User: A tryptophan, with its broad indole ring, stands out in a loop at the binding site of this target, a glyoxalase/bleomycin resistance/extradiol dioxygenase family protein. The starting design is a minibinder of 63 residues.

Target: MKLSSFYPVILTERVAESSAFYTDYFGFEKVYEADWYVSLRLAGGNTPFELALLNAAHPTVPAAYRKPAQGLILNFEVDDANAEYARLIADNQLPLEQDIRDEEFGQRHFITRDPNGVLIDVIQIIPPSEAESTQYVENIWSGAQAGEPAPGIGTAGKNRD

Starting binder: MSSEELEEEFERLFKEAREAGVDEELVEFYEEEVDRMPLEGSNLYPANYYIWELREAIEEARQ

Modelled complex:
């Protein structure tokens, strides 16, 4: 398969509210806006990241599928999950579906949601726990971009099972 | 369809709609919406929908 583009289209009853959420908090820009459809773009790498909002009742949607999106998680891999947590949760009070924690397999992350109930997992890649890190050379994880050790290492997520 | 082909298709449809007697206010609405679309490197979902609506309006005007 050779693609010219790839992007999710989120079916929603809240096109305007949903587009404002992604532009205000996740840095997307509106490329095209109508009352029934918004095309969003975020700068990234060699190609922009794209996302769209579509009125769930729109006649271009097959009749049996005219429902708000369900069972979707959008993953945002970021440089600093602590900074995003402070900005999105503490400062802007977005819903917190899963509190920030470090996973043994090498992720610091928290989960919020959009106005439609689409989950958003904000993820920083971190060194894995001591039990997992024996499979990685230290130069991969101890590189200059690793930053500080996981915050709250005695409290957050350590007995999570 | 390339962005050039898409622009040509819209121009053809606008001309055809006016020749068929489609309401001028409706044709002007679509011209405005297409002018606001970045046709290069953008998703084509709304453009494809507007093409379908224009074709339907032309058919209705011709019956």
């Amino acid at each position: 398969m050779k693609l010219s583009s790839f992007y999710p289209v989120i079916l929603t009853e809240r096109v305007a509210e949903s587009s404002a959420f992604y532009t205000d908090y996740f840095g997307f820009e509106k490329v095209y806006e109508a009352d029934w459809y918004v095309s969003l773009r975020l700068a990234g790498g060699n190609t922009p990241f794209e996302l769209a909002l579509l009125n769930a009742a729109h006649p271009t949607v097959p009749a049996a599928y005219r429902k708000p999106a369900q069972g979707l998680i959008l993953n945002f891999e970021v440089d600093d999950a602590n900074a995003e947590y402070a900005r999105l949760i503490a400062d802007n009070q977005l819903p917190l579906e899963q509190d920030i924690r470090d996973e043994e397999f090498g992720q610091r992350h928290f989960i919020t949601r959009d106005p439609n109930g689409v989950l958003i997992d904000v993820i920083q890649i971190i060194p894995p726990s001591e039990a997992e890190s024996t499979q990685y050379v230290e130069n991969i994880w101890s590189g200059a971009q690793a930053g500080e050790p996981a915050p709250g290492i005695g409290t957050a997520g350590k007995n999570r099972d | 369809m390339s962005s050039e082909e898409l622009e040509e298709e819209f121009e053809r449809l606008f001309k055809e709609a006016r020749e068929a007697g489609v309401d001028e206010e409706l044709v002007e609405f679509y011209e405005e919406e297409v002018d606001r679309m970045p046709l290069e490197g953008s998703n084509l979902y709304p453009a494809n929908y507007y093409i379908w609506e224009l074709r339907e309006a032309i058919e209705e005007a011709r019956q």

How do the two fit together?

Model: The structures and all effects on binding are computed, so they are plausible estimates and not measurements. That tryptophan is the target's Trp36, which forms an aromatic patch with its neighbours Tyr32 and Tyr37. The binder's third helix meets the patch with Tyr45, Pro46, Tyr49 and Tyr50, and its Asn43 reaches target Tyr7, Tyr37 and Ser39. From the second helix and the following loop, binder Glu33, Arg36 and Met37 gather around target Tyr32, while binder Pro38 rests on target Val31.

User: What does Y50F, in the third helix, do?

Model: The calculation disfavors it, so the starting design remains the running best. Binder Tyr50 lies against target Trp36 and hydrogen bonds to Tyr32 and Trp36. Phenylalanine keeps the ring but lacks the hydroxyl, and this candidate cannot be placed reliably on the target. The missing hydrogen bonds are a likely cause.

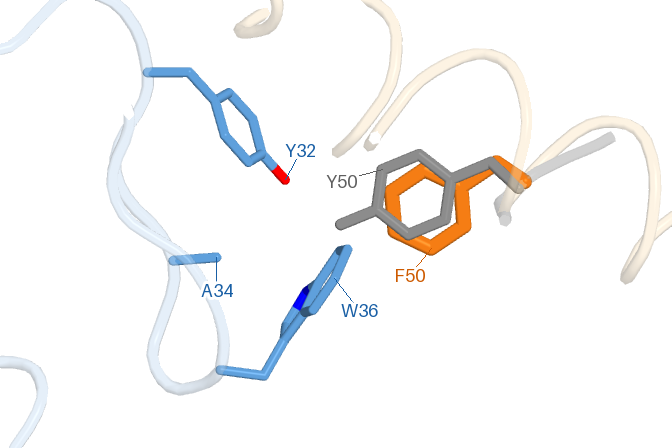
Y50F beside target Tyr32, Ala34 and Trp36, with the old side chain in gray, the new one in orange and target residues in blue. Throughout, dashed lines are the polar contacts of just the one model drawn; the discussion ignores those that don't recur across predictions.

User: What about E40S, in the loop before that helix?

Model: This candidate is favored and becomes the running best. Neither glutamate nor serine at binder position 40 keeps a lasting contact with the target, so direct contacts don't explain the gain. Removing a negative charge or changing the loop's preferred shape might help.

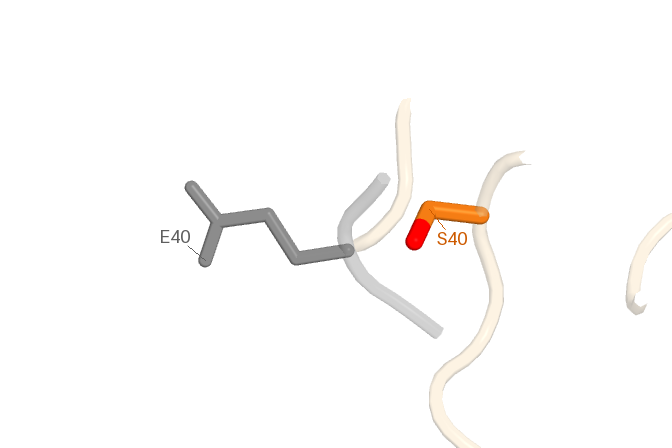
E40S, with the old binder laid onto the new pose and no target residue near enough to draw.

User: With Ser40 in place, how does Y50F fare?

Model: It is strongly disfavored against the running best. Again the hydroxyl that bonds to target Tyr32 and Trp36 is gone, and again no trustworthy arrangement of the complex emerges. The ring alone seems insufficient in either background.

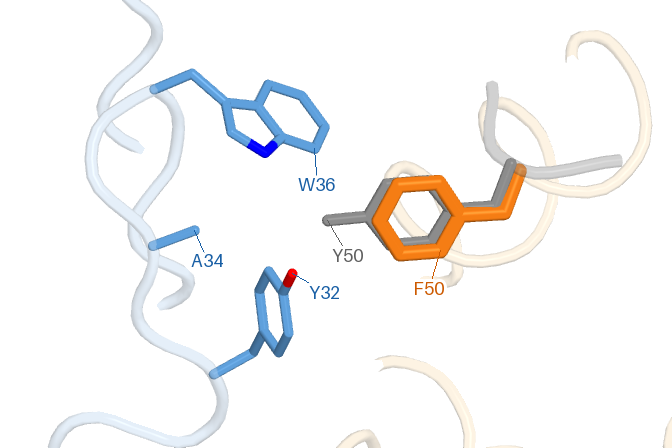
Y50F with target Tyr32, Ala34 and Trp36.

User: And G41E, in the loop?

Model: The calculation disfavors that edit. Binder Gly41 hydrogen bonds through its backbone to target Tyr7, whereas the glutamate forms a salt bridge with target Arg41 instead. The charge pair apparently fails to repay the loss of glycine, which can adopt backbone shapes that other residues find costly.

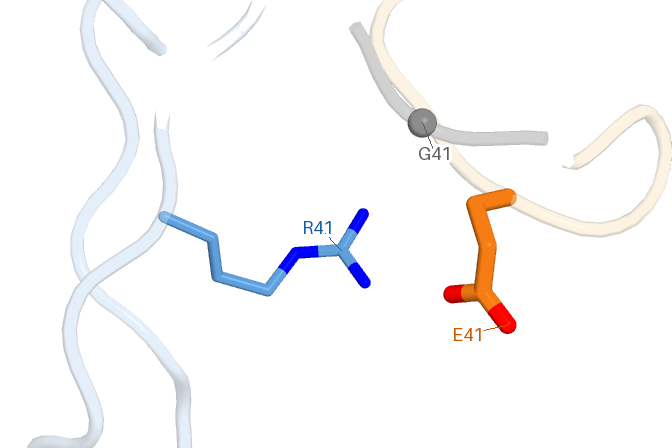
G41E and target Arg41, with the old binder laid onto the new pose.

User: What happens with E33M, in the second helix?

Model: It is heavily disfavored. Binder Glu33 hydrogen bonds to target Tyr32, a natural pairing of a carboxylate with a tyrosine. Methionine has similar reach but is a poor hydrogen bond partner, which may be why the binder's position becomes uncertain.

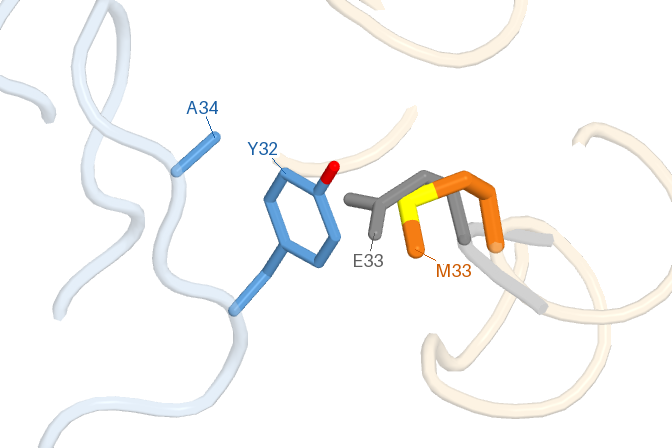
E33M with target Tyr32 and Ala34.

User: How about S42H, at the start of the third helix?

Model: This candidate is disfavored. In the running best, binder Ser42 sits against target Tyr7, hydrogen bonds to Ser39 and Glu50, and uses its backbone to bond to Tyr37 and Glu50. Histidine trades that network for a bond to the backbone of target Ser4 and contact with Ser5. Its ring is probably too large for the space serine occupies.

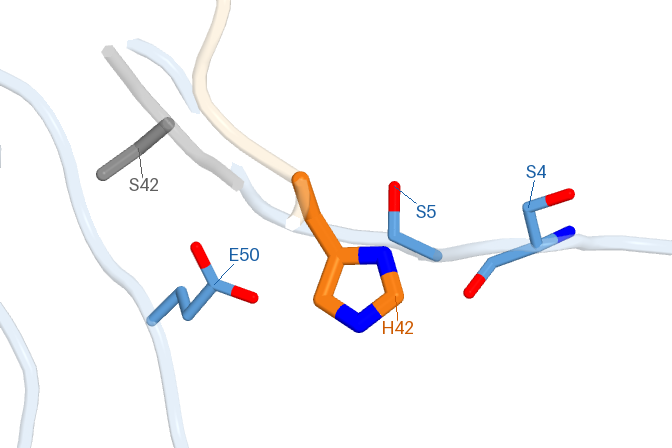
S42H with target Ser4, Ser5 and Glu50, the old binder laid onto the new pose.

User: What does P46L do, a turn further along?

Model: The calculation disfavors it by a wide margin. Binder Pro46 nestles among target Tyr32, Trp36 and Tyr37, and proline's compact ring generally suits aromatic faces. Leucine yields no dependable pose, suggesting that this spot needs proline's shape or rigidity as well as a nonpolar surface.

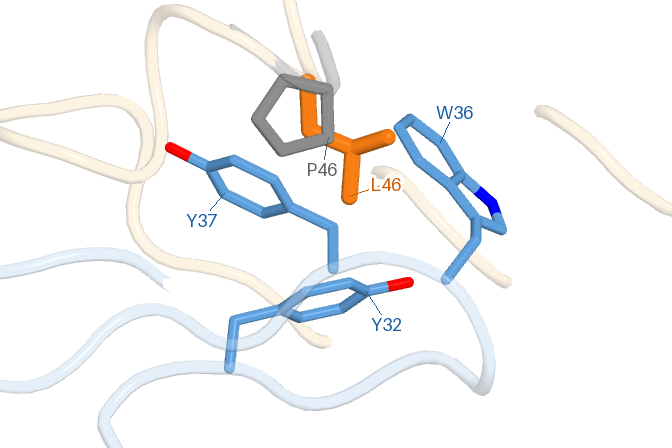
P46L among target Tyr32, Trp36 and Tyr37.

User: And M37H, just after the second helix?

Model: It comes out disfavored. Binder Met37 leans on target Tyr32. Histidine keeps that contact and adds a hydrogen bond to the backbone of target Val31, so the contacts alone don't account for the loss. Flexible, nonpolar methionine may simply fit the tyrosine ring better.

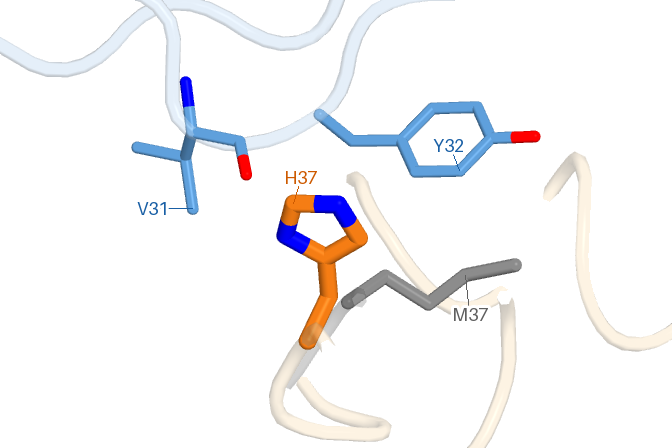
M37H with target Val31 and Tyr32.

User: Back at binder position 33, what about E33K?

Model: Lysine is disfavored by the calculation. It only grazes target Tyr32, where glutamate makes a hydrogen bond. Losing the carboxylate plausibly explains both this result and the methionine one, though not why methionine costs more.

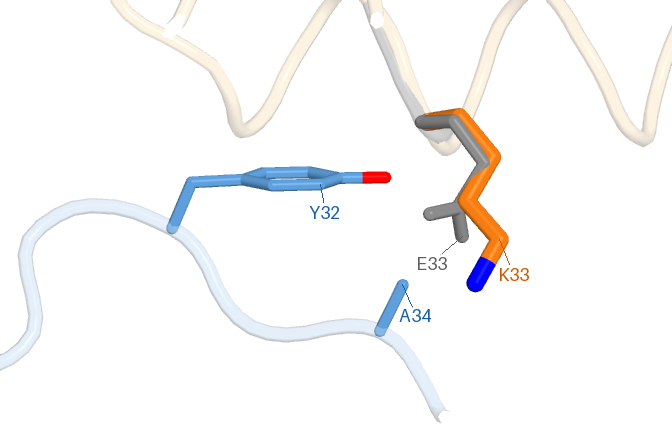
E33K with target Tyr32 and Ala34.

User: How does Y50L compare with the running best?

Model: It is sharply disfavored. Leucine has neither the flat ring that lies on target Trp36 nor the hydroxyl that bonds to Tyr32 and Trp36, and the complex has no convincing predicted arrangement. Together with phenylalanine, it suggests that hydrophobic bulk cannot replace this tyrosine.

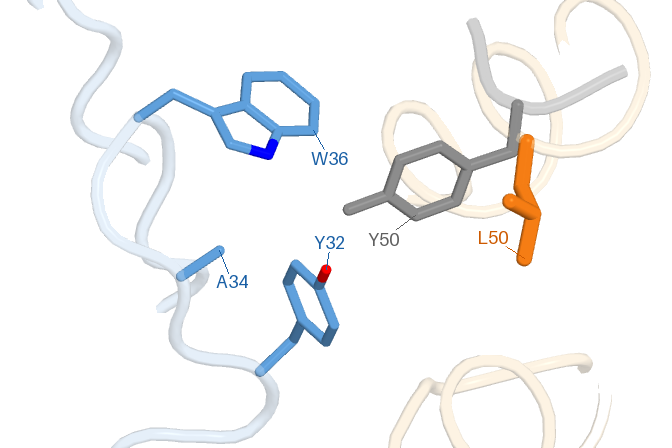
Y50L with target Tyr32, Ala34 and Trp36.

User: What about W52S, in the same helix?

Model: The calculation favors it, and the running best now carries E40S and W52S. Neither binder Trp52 nor the serine engages the target consistently, so the contacts offer no explanation. Perhaps a large hydrophobic ring with no partner on the target is a liability for the binder itself.

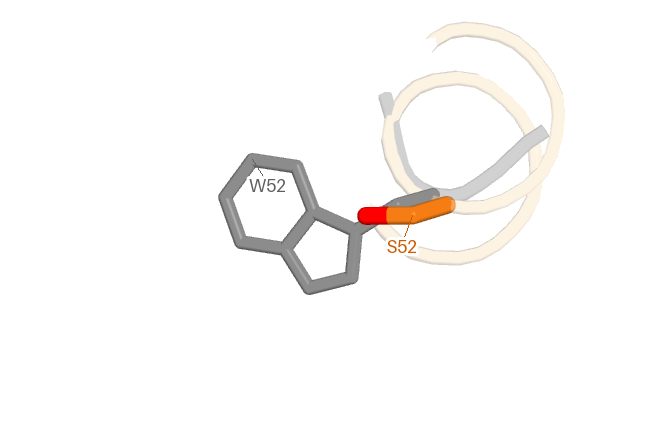
W52S, with no target residue close enough to be drawn.

User: What comes of G41A?

Model: That candidate is disfavored. In the current running best, binder Gly41 just brushes target Ser5, Tyr7 and Glu50. Alanine makes a backbone hydrogen bond to Tyr7, and binder Asn43 gains contact with target Tyr32. Since these additions bring no benefit, even a methyl group may disturb the loop's preferred shape.

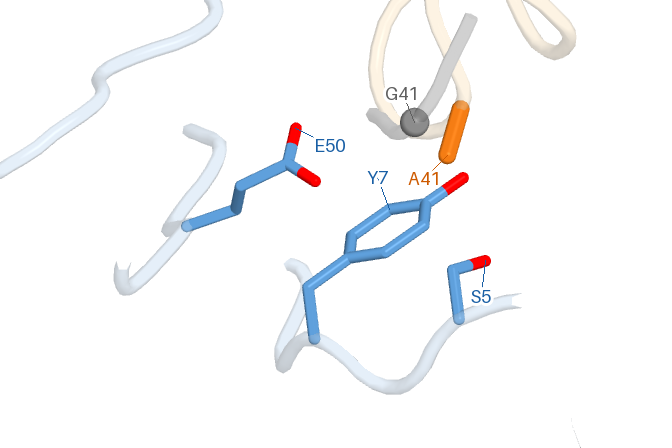
G41A with target Ser5, Tyr7 and Glu50.

User: And N43V, early in the third helix?

Model: This edit is favored, and it joins E40S and W52S in the running best. Just before the edit, binder Asn43 hydrogen bonds to target Ser39. Valine gives that up and settles against target Tyr32. Nonpolar contact with the ring is probably worth more here than a polar bond for which water can compete.

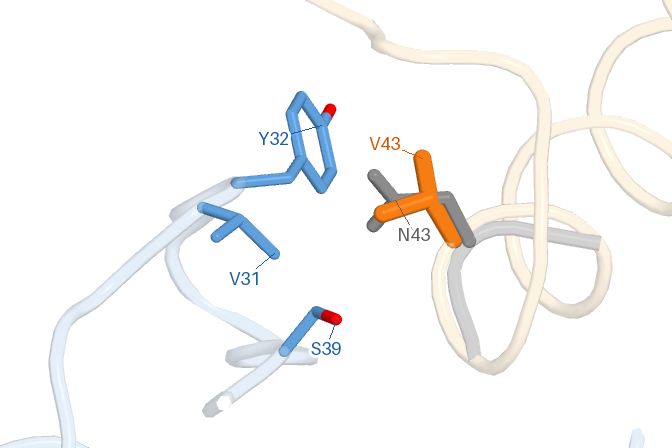
N43V with target Val31, Tyr32 and Ser39.

User: What does S42D do in that background?

Model: The calculation strongly disfavors it. Binder Ser42 fits against target Tyr7 and Glu50 while bonding to Tyr37, Ser39 and Glu50. Aspartate bonds to target Ser5 and, through its backbone, to Ser39, but it puts a negative charge beside Glu50. Binder Arg36 also stops resting on target Tyr32. Repulsion and the disrupted network are the likely costs.

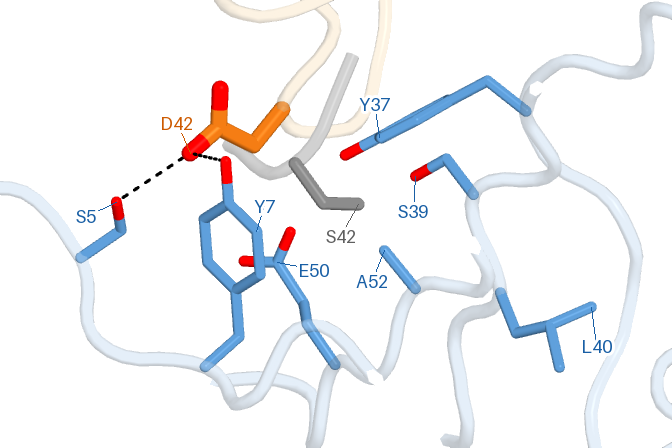
S42D with target residues including Ser5, Tyr7, Tyr37, Ser39 and Glu50.

User: How about R36K, in the second helix?

Model: The calculation is about neutral on it, so the running best keeps arginine. Binder Arg36 lies along target Tyr32 and hydrogen bonds to the backbone of the target's Glu33. Lysine retains only the contact with Tyr32, which suggests that the bond is dispensable as long as a long, positively charged side chain covers the ring.

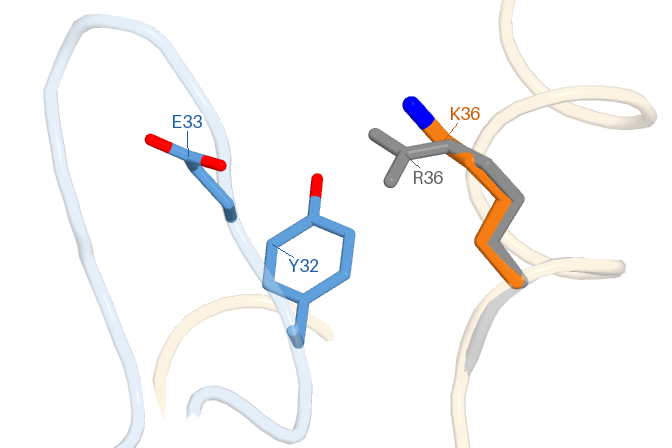
R36K with target Tyr32 and Glu33.

User: What is the effect of G41H?

Model: It is disfavored by a large margin. Where glycine skims the surface, histidine presses on target Ser4, Ser5 and Tyr7, hydrogen bonds to Ser5, and makes backbone bonds to Tyr7 and Glu50. Binder Ser40 gains a bond to target Glu50 too, but binder Val43 loses its hold on target Tyr32. As with glutamate and alanine, the new contacts may come at the price of a loop shape that suits glycine.

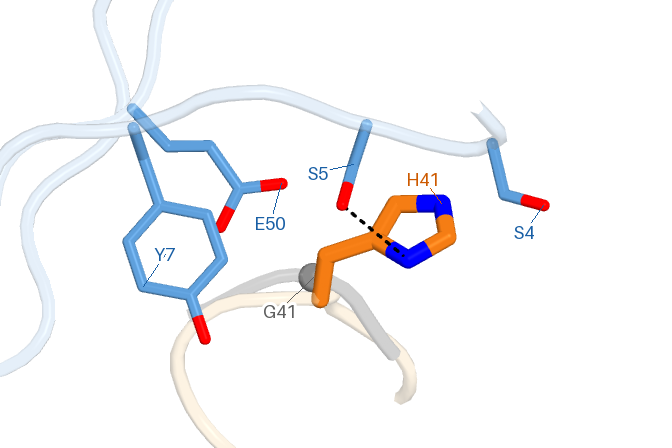
G41H with target Ser4, Ser5, Tyr7 and Glu50.

User: And Y49F, in the third helix?

Model: This candidate is neither favored nor disfavored, and tyrosine stays. Either ring at binder position 49 rests against target Trp36, His58 and Thr60. The hydroxyl appears to add little here, unlike that of binder Tyr50, which has hydrogen bond partners on the target.

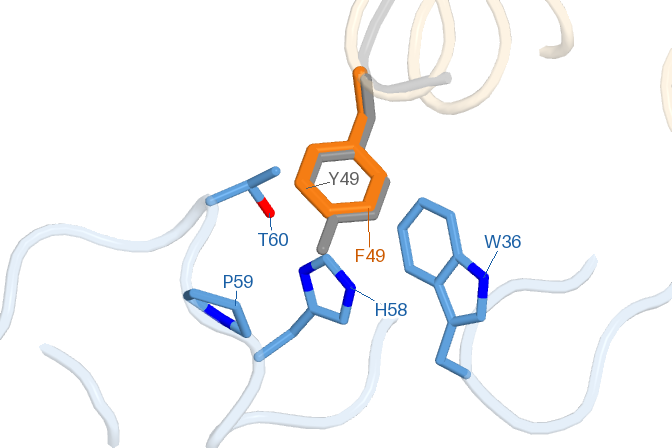
Y49F with target Trp36, His58, Pro59 and Thr60.

User: How does S42H fare now that the binder has Val43 and Ser52?

Model: The calculation disfavors it heavily. Histidine still touches and hydrogen bonds to target Glu50, and its backbone bonds to Ser39. However, serine's contact with target Tyr7 and its backbone bonds to Tyr37 and Glu50 are gone. The contacts differ from those of the earlier histidine candidate, but both point to a site too tight for the ring.

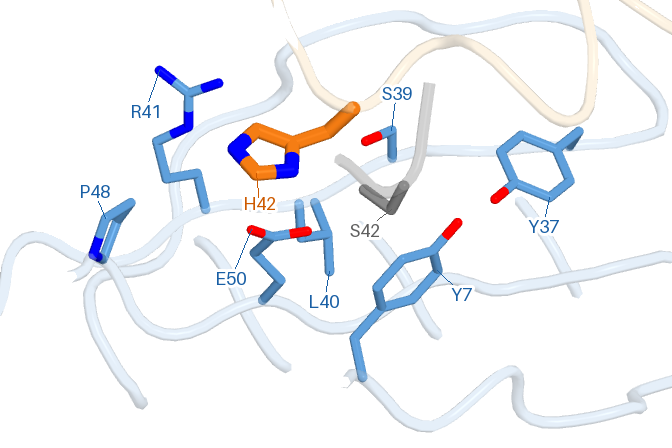
S42H with target residues including Tyr7, Tyr37, Ser39 and Glu50.

User: What about S42P?

Model: Proline is strongly disfavored as well. It fits against target Tyr7, Ser39 and Glu50, with backbone bonds to Tyr37 and Ser39, but serine's hydrogen bonds to Glu50 disappear. Proline has neither a hydroxyl nor a backbone NH to offer that carboxylate, so compactness alone seems inadequate.

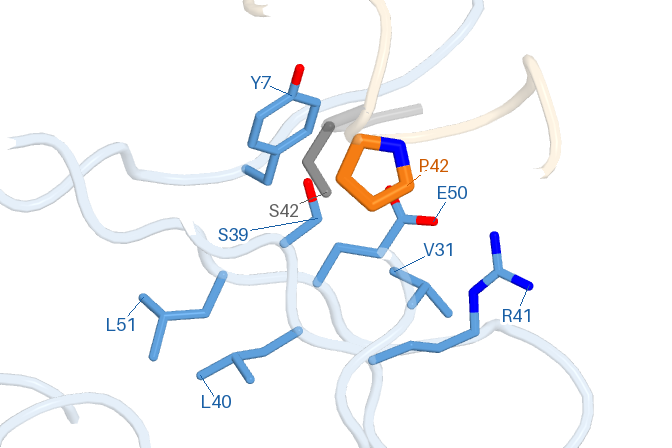
S42P with target residues including Tyr7, Val31, Ser39 and Glu50.

User: Which design comes out best overall?

Model: The one carrying E40S, N43V and W52S. The calculation strongly favors it over the start, and its interface is predicted with confidence.

Final binder: MSSEELEEEFERLFKEAREAGVDEELVEFYEEEVDRMPLSGSVLYPANYYISELREAIEEARQ

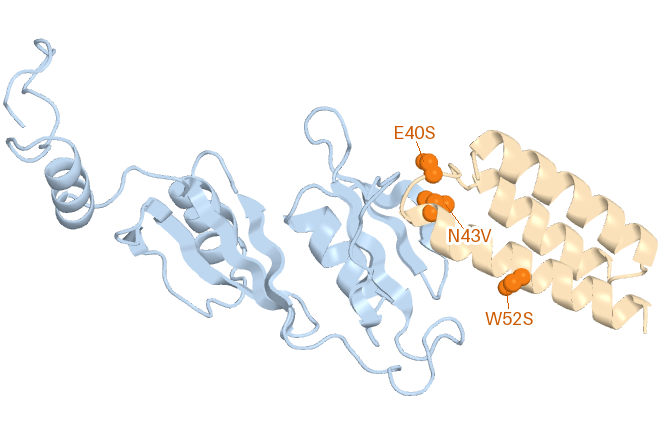
The whole final complex, with the target in pale blue, the binder in pale orange and the side chains that differ from the start as orange spheres.

User: So what does this target want from a binder?

Model: The predictions favor a close fit to the target's Tyr32, Trp36 and Tyr37, secured by well-placed hydrogen bonds. On the binder, that means a compact proline at 46, a tyrosine with its hydroxyl at 50, and a glutamate at 33 to bond to target Tyr32. Around that same ring, methionine at 37 and valine at 43 are preferred to the polar alternatives tried. There is some latitude at 36, where arginine or lysine serves, and at 49, which accepts tyrosine or phenylalanine. Binder Pro38 covers target Val31, and binder Tyr45 spans target Trp36, Tyr37, Leu54 and Thr60, though no candidate tests either position.

Beside the target's Tyr7, Ser39 and Glu50, the predictions favor a glycine at binder position 41 followed by a serine at 42, which is small and can hydrogen bond through both side chain and backbone. They also favor serine at 40 and 52, for reasons the contacts leave open. They argue against a side chain at 41, against bulk, negative charge or proline at 42, and against substituting plain hydrophobic residues at 33, 46 or 50. Extra contacts alone do not improve predicted binding, particularly when they displace the ones that appear to seat the binder.